Scientist: The target is a bacterial nucleoside-diphosphate kinase, an enzyme that transfers phosphate between nucleotides. The site is a largely helical surface, with hydrophobic patches bordered by loops and charged residues.

The target sequence is: MIKPDGVKRGLVGEIIRRIETAGLKVVALKMMTADEEQIRKHYPMSDQAWVDRLGDKGLGTFEEYDLDPVEFLGTSDRSQIGRQVAETLVGYMTSGPVVCMVIEGVQAIDMIRKLAGHTLPFKAEMGTIRGDFSVDSPGVANVEGRAIHNLFHASENPVEAANEVALWFSEADKQKYFRIDETLMYSKHY

The starting design, a three-helix minibinder of 66 residues, is: GLDDEDEEHIYITMMAAMRRLARLRGLSDDELYDLYLAASAEYKRNRDRMSTKDFFQLLAAAIYNA

Backbone model:
């Protein structure tokens, strides 16, 4: 998925180019603006245990970094912190259109994650999507603080990939075809 | 260790916290972005010696001193 900051910066074409150049096949593609209902299927904010776990992770991070959550977030209550983080996630993911994709290929999950780069943009290496494009001109960053976000979401494993595909796509959205290089590749490695 | 989803949620949390602190300090979003770029450049020059903790402490200090 290309996140709203990636779409607003005009990176859709470049991200797709990197995916296809890596030998991966795009079998579904759509642009849409997600509403809160769609995002809440992924971030279940009505589940108090989920909210509290998110808040506990936030509190643990502030403790680890020797930062005061009251100073930075205005609270030390795990449920309030969890709700603030969850609302930030919803606001980010609904701030504009996304481009959803289903990608097939040899070890596609691992390949897509390598193309994306490190989840933390300041750690992402040059040659990855996040490493090459996480730093913007000041004018672009000023619009919504988007340079602080990480441009792209990639499924972490086959179970997550299956769940996310089912969340965003129907079976009718997927296309069956062969790339020309797919035919040559299979015939040579048979 | 933290998985990528946990790490992303922590990153979003920390950046939201830095933005709130910057606003309390009277910094614009542009000024915060410039401080972020400077901290990111410092991290990249020193990645063998700087942790994620060091990055966020550097950014927080930069916001306080702006």
């Amino acid at each position: 998925m290309i996140k709203p900051d990636g779409v607003k910066r005009g990176l859709v074409g470049e991200i797709i180019r990197r995916i296809e150049t890596a030998g991966l096949k795009v079998v579904a593609l759509k642009m849409m603006t997600a509403d809160e209902e769609q995002i809440r299927k992924h971030y279940p904010m009505s589940d108090q245990a989920w909210v509290d776990r998110l808040g506990d992770k936030g509190l643990g991070t502030f403790e680890e970094y020797d930062l005061d959550p009251v100073e930075f977030l205005g609270t030390s209550d795990r449920s309030q912190i969890g709700r603030q983080v969850a609302e930030t996630l919803v606001g980010y993911m609904t701030s504009g259109p996304v481009v959803c994709m289903v990608i097939e290929g040899v070890q596609a999950i691992d390949m897509i994650r390598k193309l994306a780069g490190h989840t933390l943009p300041f750690k992402a290496e040059m040659g990855t999507i996040r490493g090459d494009f996480s730093v913007d001109s000041p004018g672009v960053a000023n619009v919504e603080g988007r340079a602080i976000h990480n441009l792209f979401h990639a499924s972490e494993n086959p179970v997550e990939a299956a769940n996310e595909v089912a969340l965003w796509f129907s079976e009718a959205d997927k296309q069956k075809y062969f790339r020309i290089d797919e035919t040559l590749m299979y015939s040579k490695h048979y | 260790g933290l998985d990528d989803e946990d790490e992303e949620h922590i990153y979003i949390t920390m950046m939201a916290a830095m933005r709130r602190l910057a606003r309390l300090r009277g910094l614009s979003d542009d000024e915060l972005y410039d401080l972020y770029l400077a901290a990111s450049a410092e991290y990249k020059r020193n990645r063998d010696r700087m942790s994620t903790k060091d990055f966020f402490q550097l950014l927080a200090a930069a916001i306080y001193n702006a």

Colleague: None of these binders has been made or assayed, so all structures and binding effects are predictions. Each mutant is built on the running best and compared with it.

Scientist: What happens with D to S at position 3 of the binder, together with A to M at position 16?

Colleague: The pair is predicted to improve binding and becomes the running best. On helix 1, A16 only grazes target T88, whereas the longer methionine lies against Q84, V85 and T88. In the binder's opening loop, serine removes a negative charge near target E156. Fuller packing and less repulsion could both help, but their effects cannot be separated.

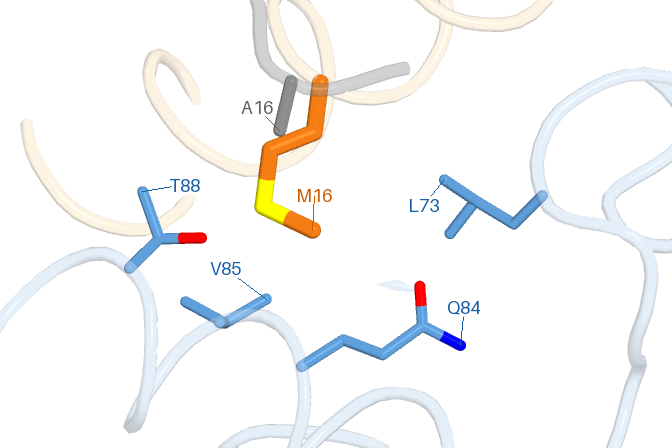
A to M at position 16, with the old side chain gray, the new one orange, and target L73, Q84, V85 and T88 blue. These views use one predicted model apiece and draw its polar contacts as dashes; the text follows the consensus of the predictions, so the two can differ.

Scientist: And D to K at position 4?

Colleague: That is predicted to impair binding, so D4 stays. At the start of helix 1, the aspartate forms a salt bridge with target R113, though it also sits near the acidic E156. Lysine keeps the backbone hydrogen bond to E156 but sets a positive charge beside R113, probably turning a useful attraction into repulsion.

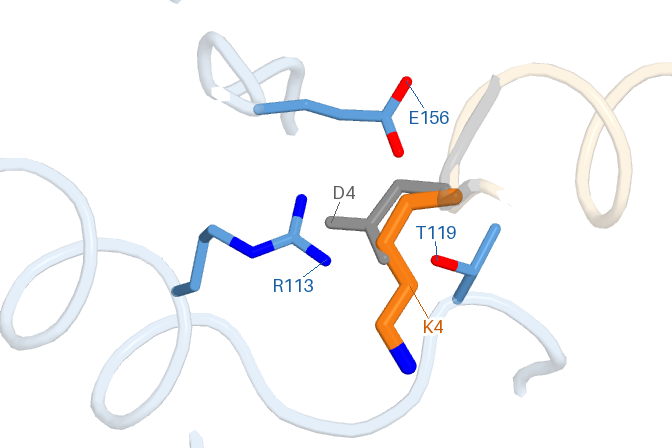
D to K at position 4, with target R113, T119 and E156.

Scientist: What about Y to K at position 64, on helix 3?

Colleague: Binding is predicted to improve, and the lysine is carried forward. Tyrosine offers target E71 a hydrogen bond, while lysine makes a salt bridge, which likely suits that carboxylate better. Elsewhere, binder R47 gains a salt bridge with target E125.

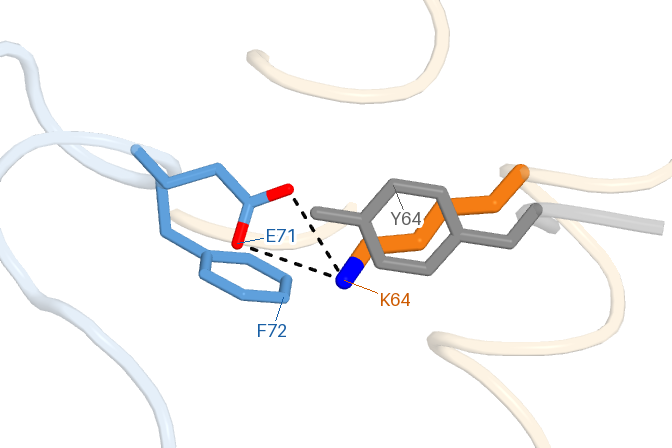
Y to K at position 64, beside target E71 and F72.

Scientist: How does A to W at position 17 fare with F to N at position 56?

Colleague: This mutant is predicted to impair binding severely and is set aside. In the running best, A17 on helix 1 nestles against target F62, F72 and L73, and F56 on helix 3 touches target Y65 and F122. The mutant cannot be placed reliably, so its contacts are unknown. Tryptophan may crowd one hydrophobic patch, and the small, polar asparagine may cover the other poorly.

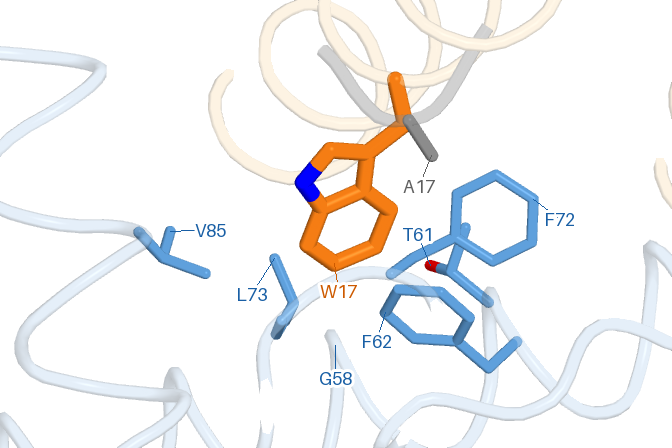
A to W at position 17, with target G58, T61, F62, F72, L73 and V85.

Scientist: Suppose we combine K to I at position 44 with F to L at position 56.

Colleague: Together they are predicted to impair binding greatly, and neither is kept. Isoleucine on helix 2 gives up the salt bridge from K44 to target D136 and finds no lasting partner. Leucine still meets target Y65 but no longer reaches F122. A phenylalanine ring may be needed to span those two aromatics, though either substitution could contribute.

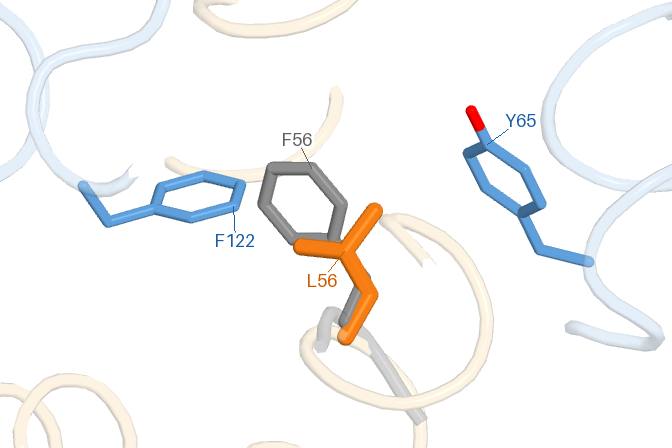
F to L at position 56, with target Y65 and F122.

Scientist: What of M to F at position 15 with A to V at position 17?

Colleague: Predicted binding is much impaired, so the running best stands. F15 touches target A147 and I148, as methionine does. V17 retains target F62 and F72 but trades L73 for L67. Along helix 1, binder I10, T13 and M14 lose their respective contacts with target T61, V85 and F62, suggesting that added bulk shifts the helix. This pair alone cannot show which substitution is responsible.

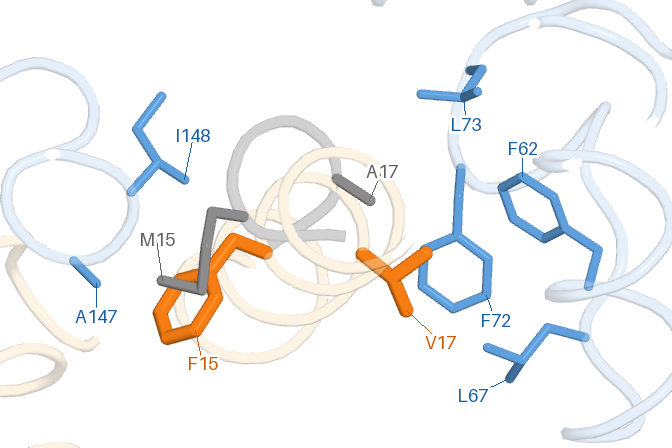
M to F at position 15 and A to V at position 17, with target F62, L67, F72, L73, A147 and I148.

Scientist: And Y to Q at position 33, on helix 2?

Colleague: Predicted binding is about the same, and Y33 remains. Tyrosine rests against target R146, while glutamine meets A141 instead, and binder S40 gains a hydrogen bond to target D136. These exchanges may roughly balance.

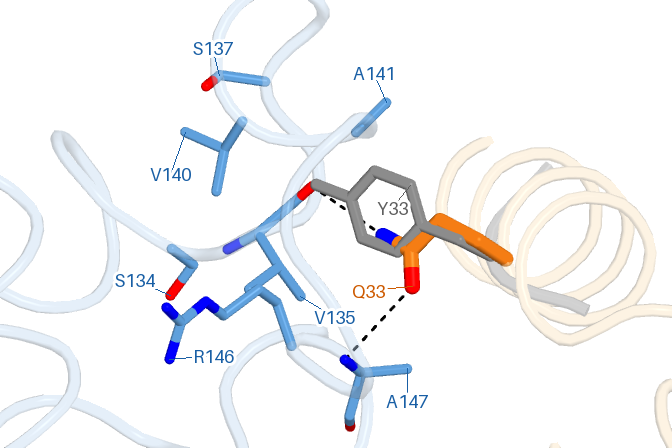
Y to Q at position 33, with target residues including V135, A141, R146 and A147.

Scientist: What does A to W at position 17 do alongside D to E at position 30?

Colleague: The combination is predicted to impair binding sharply and is dropped. Tryptophan touches the same three target residues as alanine, but binder M16 loses target Q84 and V85, and binder R20 loses its hydrogen bond to the backbone of target E71. Neither acid at position 30, on helix 2, makes a consistent contact here, so the bulky ring is the likelier cause.

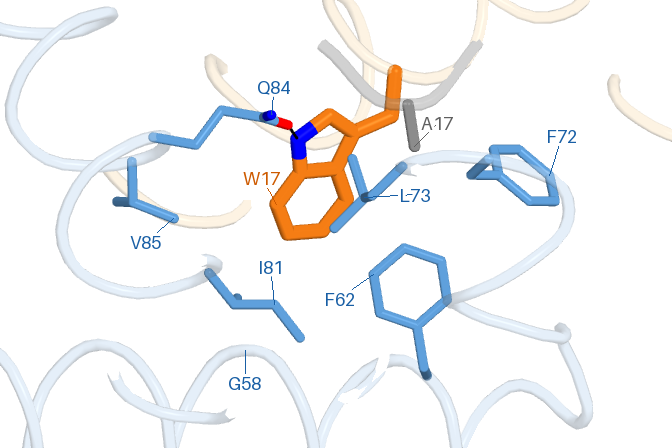
A to W at position 17, with target residues including F62, F72, L73, Q84 and V85.

Scientist: How about K to R at position 44 plus R to G at position 47?

Colleague: They leave predicted binding essentially unchanged and are not adopted. R44 only brushes target A124 and G131, without the lysine's salt bridge to D136. Glycine, in the loop after helix 2, loses the arginine's salt bridge to target E125 and its hydrogen bond to the K123 backbone. Those polar links apparently add little.

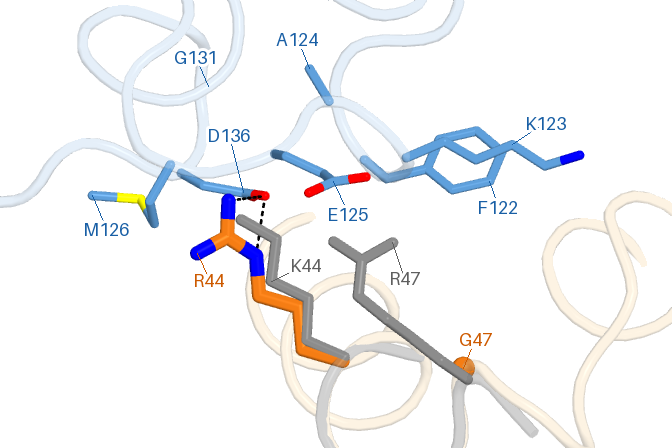
K to R at position 44 and R to G at position 47, with target residues including K123, A124, E125, G131 and D136.

Scientist: What follows from H to E at position 9 with Q to M at position 57?

Colleague: These are predicted to impair binding, so both are left out. H9 on helix 1 lies against target L54 and L89. Glutamate keeps L54 and gains a salt bridge with target K57, but loses L89. On helix 3, methionine cannot reproduce the glutamine's hydrogen bond to the backbone of target Y65. Either loss, or both, may outweigh the new charge pair.

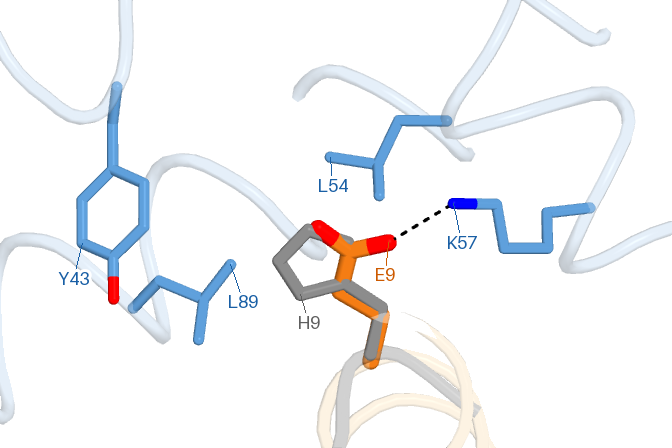
H to E at position 9, with target Y43, L54, K57 and L89.

Scientist: And I to F at position 10, on helix 1?

Colleague: Phenylalanine is predicted to impair binding, and I10 stays. Isoleucine contacts target T61, and the ring extends to Y65 and L120 as well. However, binder M14 loses its contact with Y65, so the ring may be displacing a well-placed neighbor.

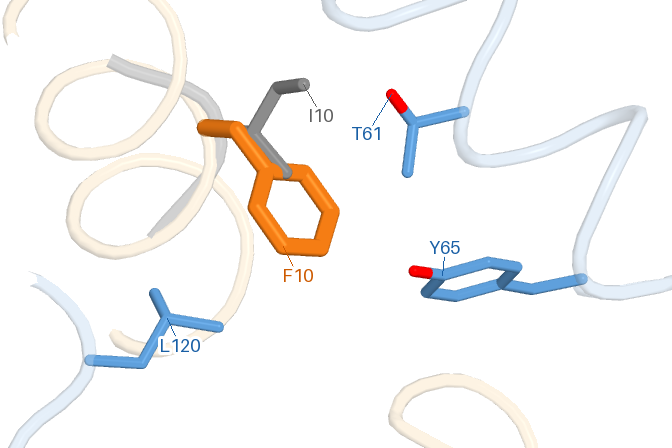
I to F at position 10, near target T61, Y65 and L120.

Scientist: What about D to F at position 29, on helix 2?

Colleague: No appreciable change in binding is predicted, so D29 is retained. The aspartate has no stable target partner, while phenylalanine reaches target I148. Meanwhile, binder I12 loses I148 and binder M15 loses target A147, so packing seems merely redistributed.

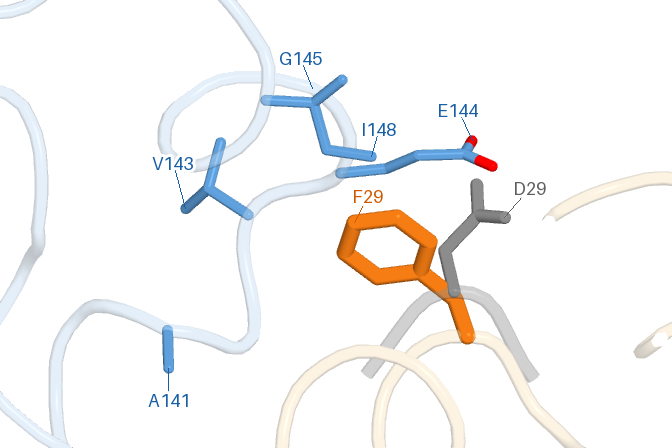
D to F at position 29, with target A141, V143, E144, G145 and I148.

Scientist: How does A to V at position 17 behave alone?

Colleague: By itself it is predicted to impair binding severely, and it is discarded. Valine again swaps target L73 for L67, while binder H9, T13 and M14 lose target L89, V85 and F62, respectively. Even a modest branched side chain appears to unseat helix 1. That could account for the earlier pairing with F15, whose own effect remains unknown.

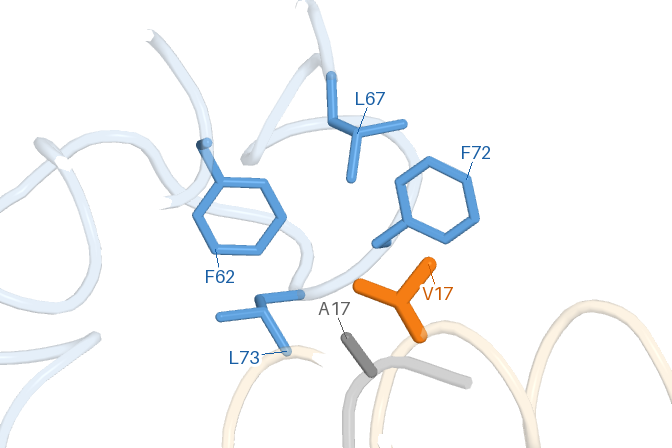
A to V at position 17, with target F62, L67, F72 and L73.

Scientist: And R to Y at position 19, on helix 1?

Colleague: Binding is predicted to hold about level, so R19 stays. Its salt bridge with target E144 gives way to tyrosine contacts with target G145 and A147, including a hydrogen bond to the A147 backbone. The two arrangements seem comparably useful.

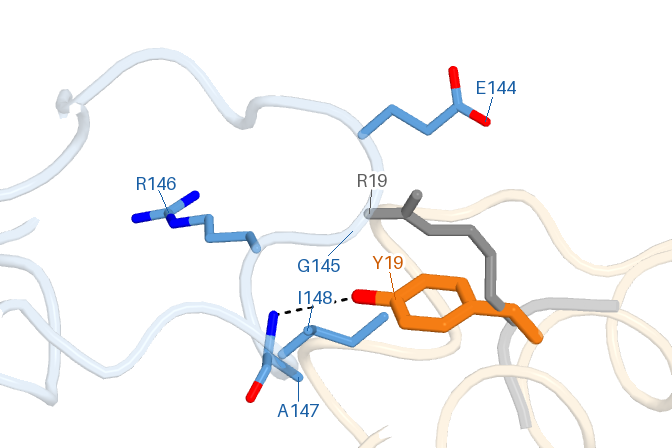
R to Y at position 19, with target E144, G145, R146, A147 and I148.

Scientist: What happens with A to G at position 17?

Colleague: Glycine is predicted to improve binding and joins the running best. It only skims target F62, F72 and L73, where alanine packs, but binder I10, T13 and R19 gain packing against target K57, G58 and E144, respectively. Glycine usually costs helix stability, yet here removing a methyl group may let the helix settle closer. That fits the setbacks in mutants carrying valine or tryptophan.

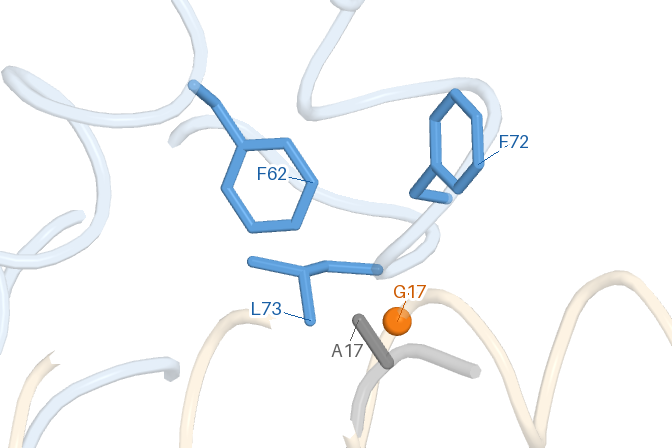
A to G at position 17, with target F62, F72 and L73.

Scientist: Which design comes out best overall?

Colleague: The one carrying S3, M16, G17 and K64, which together are predicted to improve binding greatly over the start. Its modelled interface is confident.

Its sequence is: GLSDEDEEHIYITMMMGMRRLARLRGLSDDELYDLYLAASAEYKRNRDRMSTKDFFQLLAAAIKNA

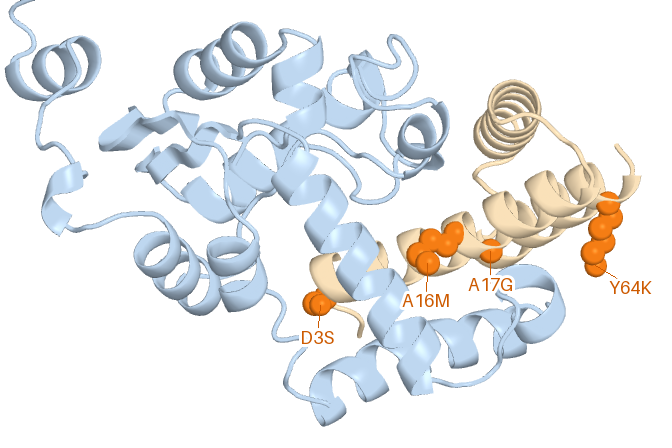
The whole final complex, with the target pale blue, the binder pale orange, and side chains that differ from the start as orange spheres.

Scientist: So what does this target want from a binder?

Colleague: The predictions favor a closely seated helix 1 carrying most of the interface. Binder Y11 lies against target L120, P121 and F122, while the hydrophobic binder residues I12, M14 and M16 cover target L89, F62 and V85. Position 17 should be tiny, with glycine preferred to alanine, and position 10 suits isoleucine over phenylalanine. At the edges, they favor an acid at position 4 for target R113 and lysine at position 64 for target E71.

They also support keeping binder H9, the aromatic F56 and the hydrogen-bonding Q57, though that evidence comes only from paired substitutions. Binder positions 19, 29, 33, 44 and 47 tolerate the alternatives tried. What they disfavor is a positive charge beside target R113 and, most clearly, added bulk at position 17.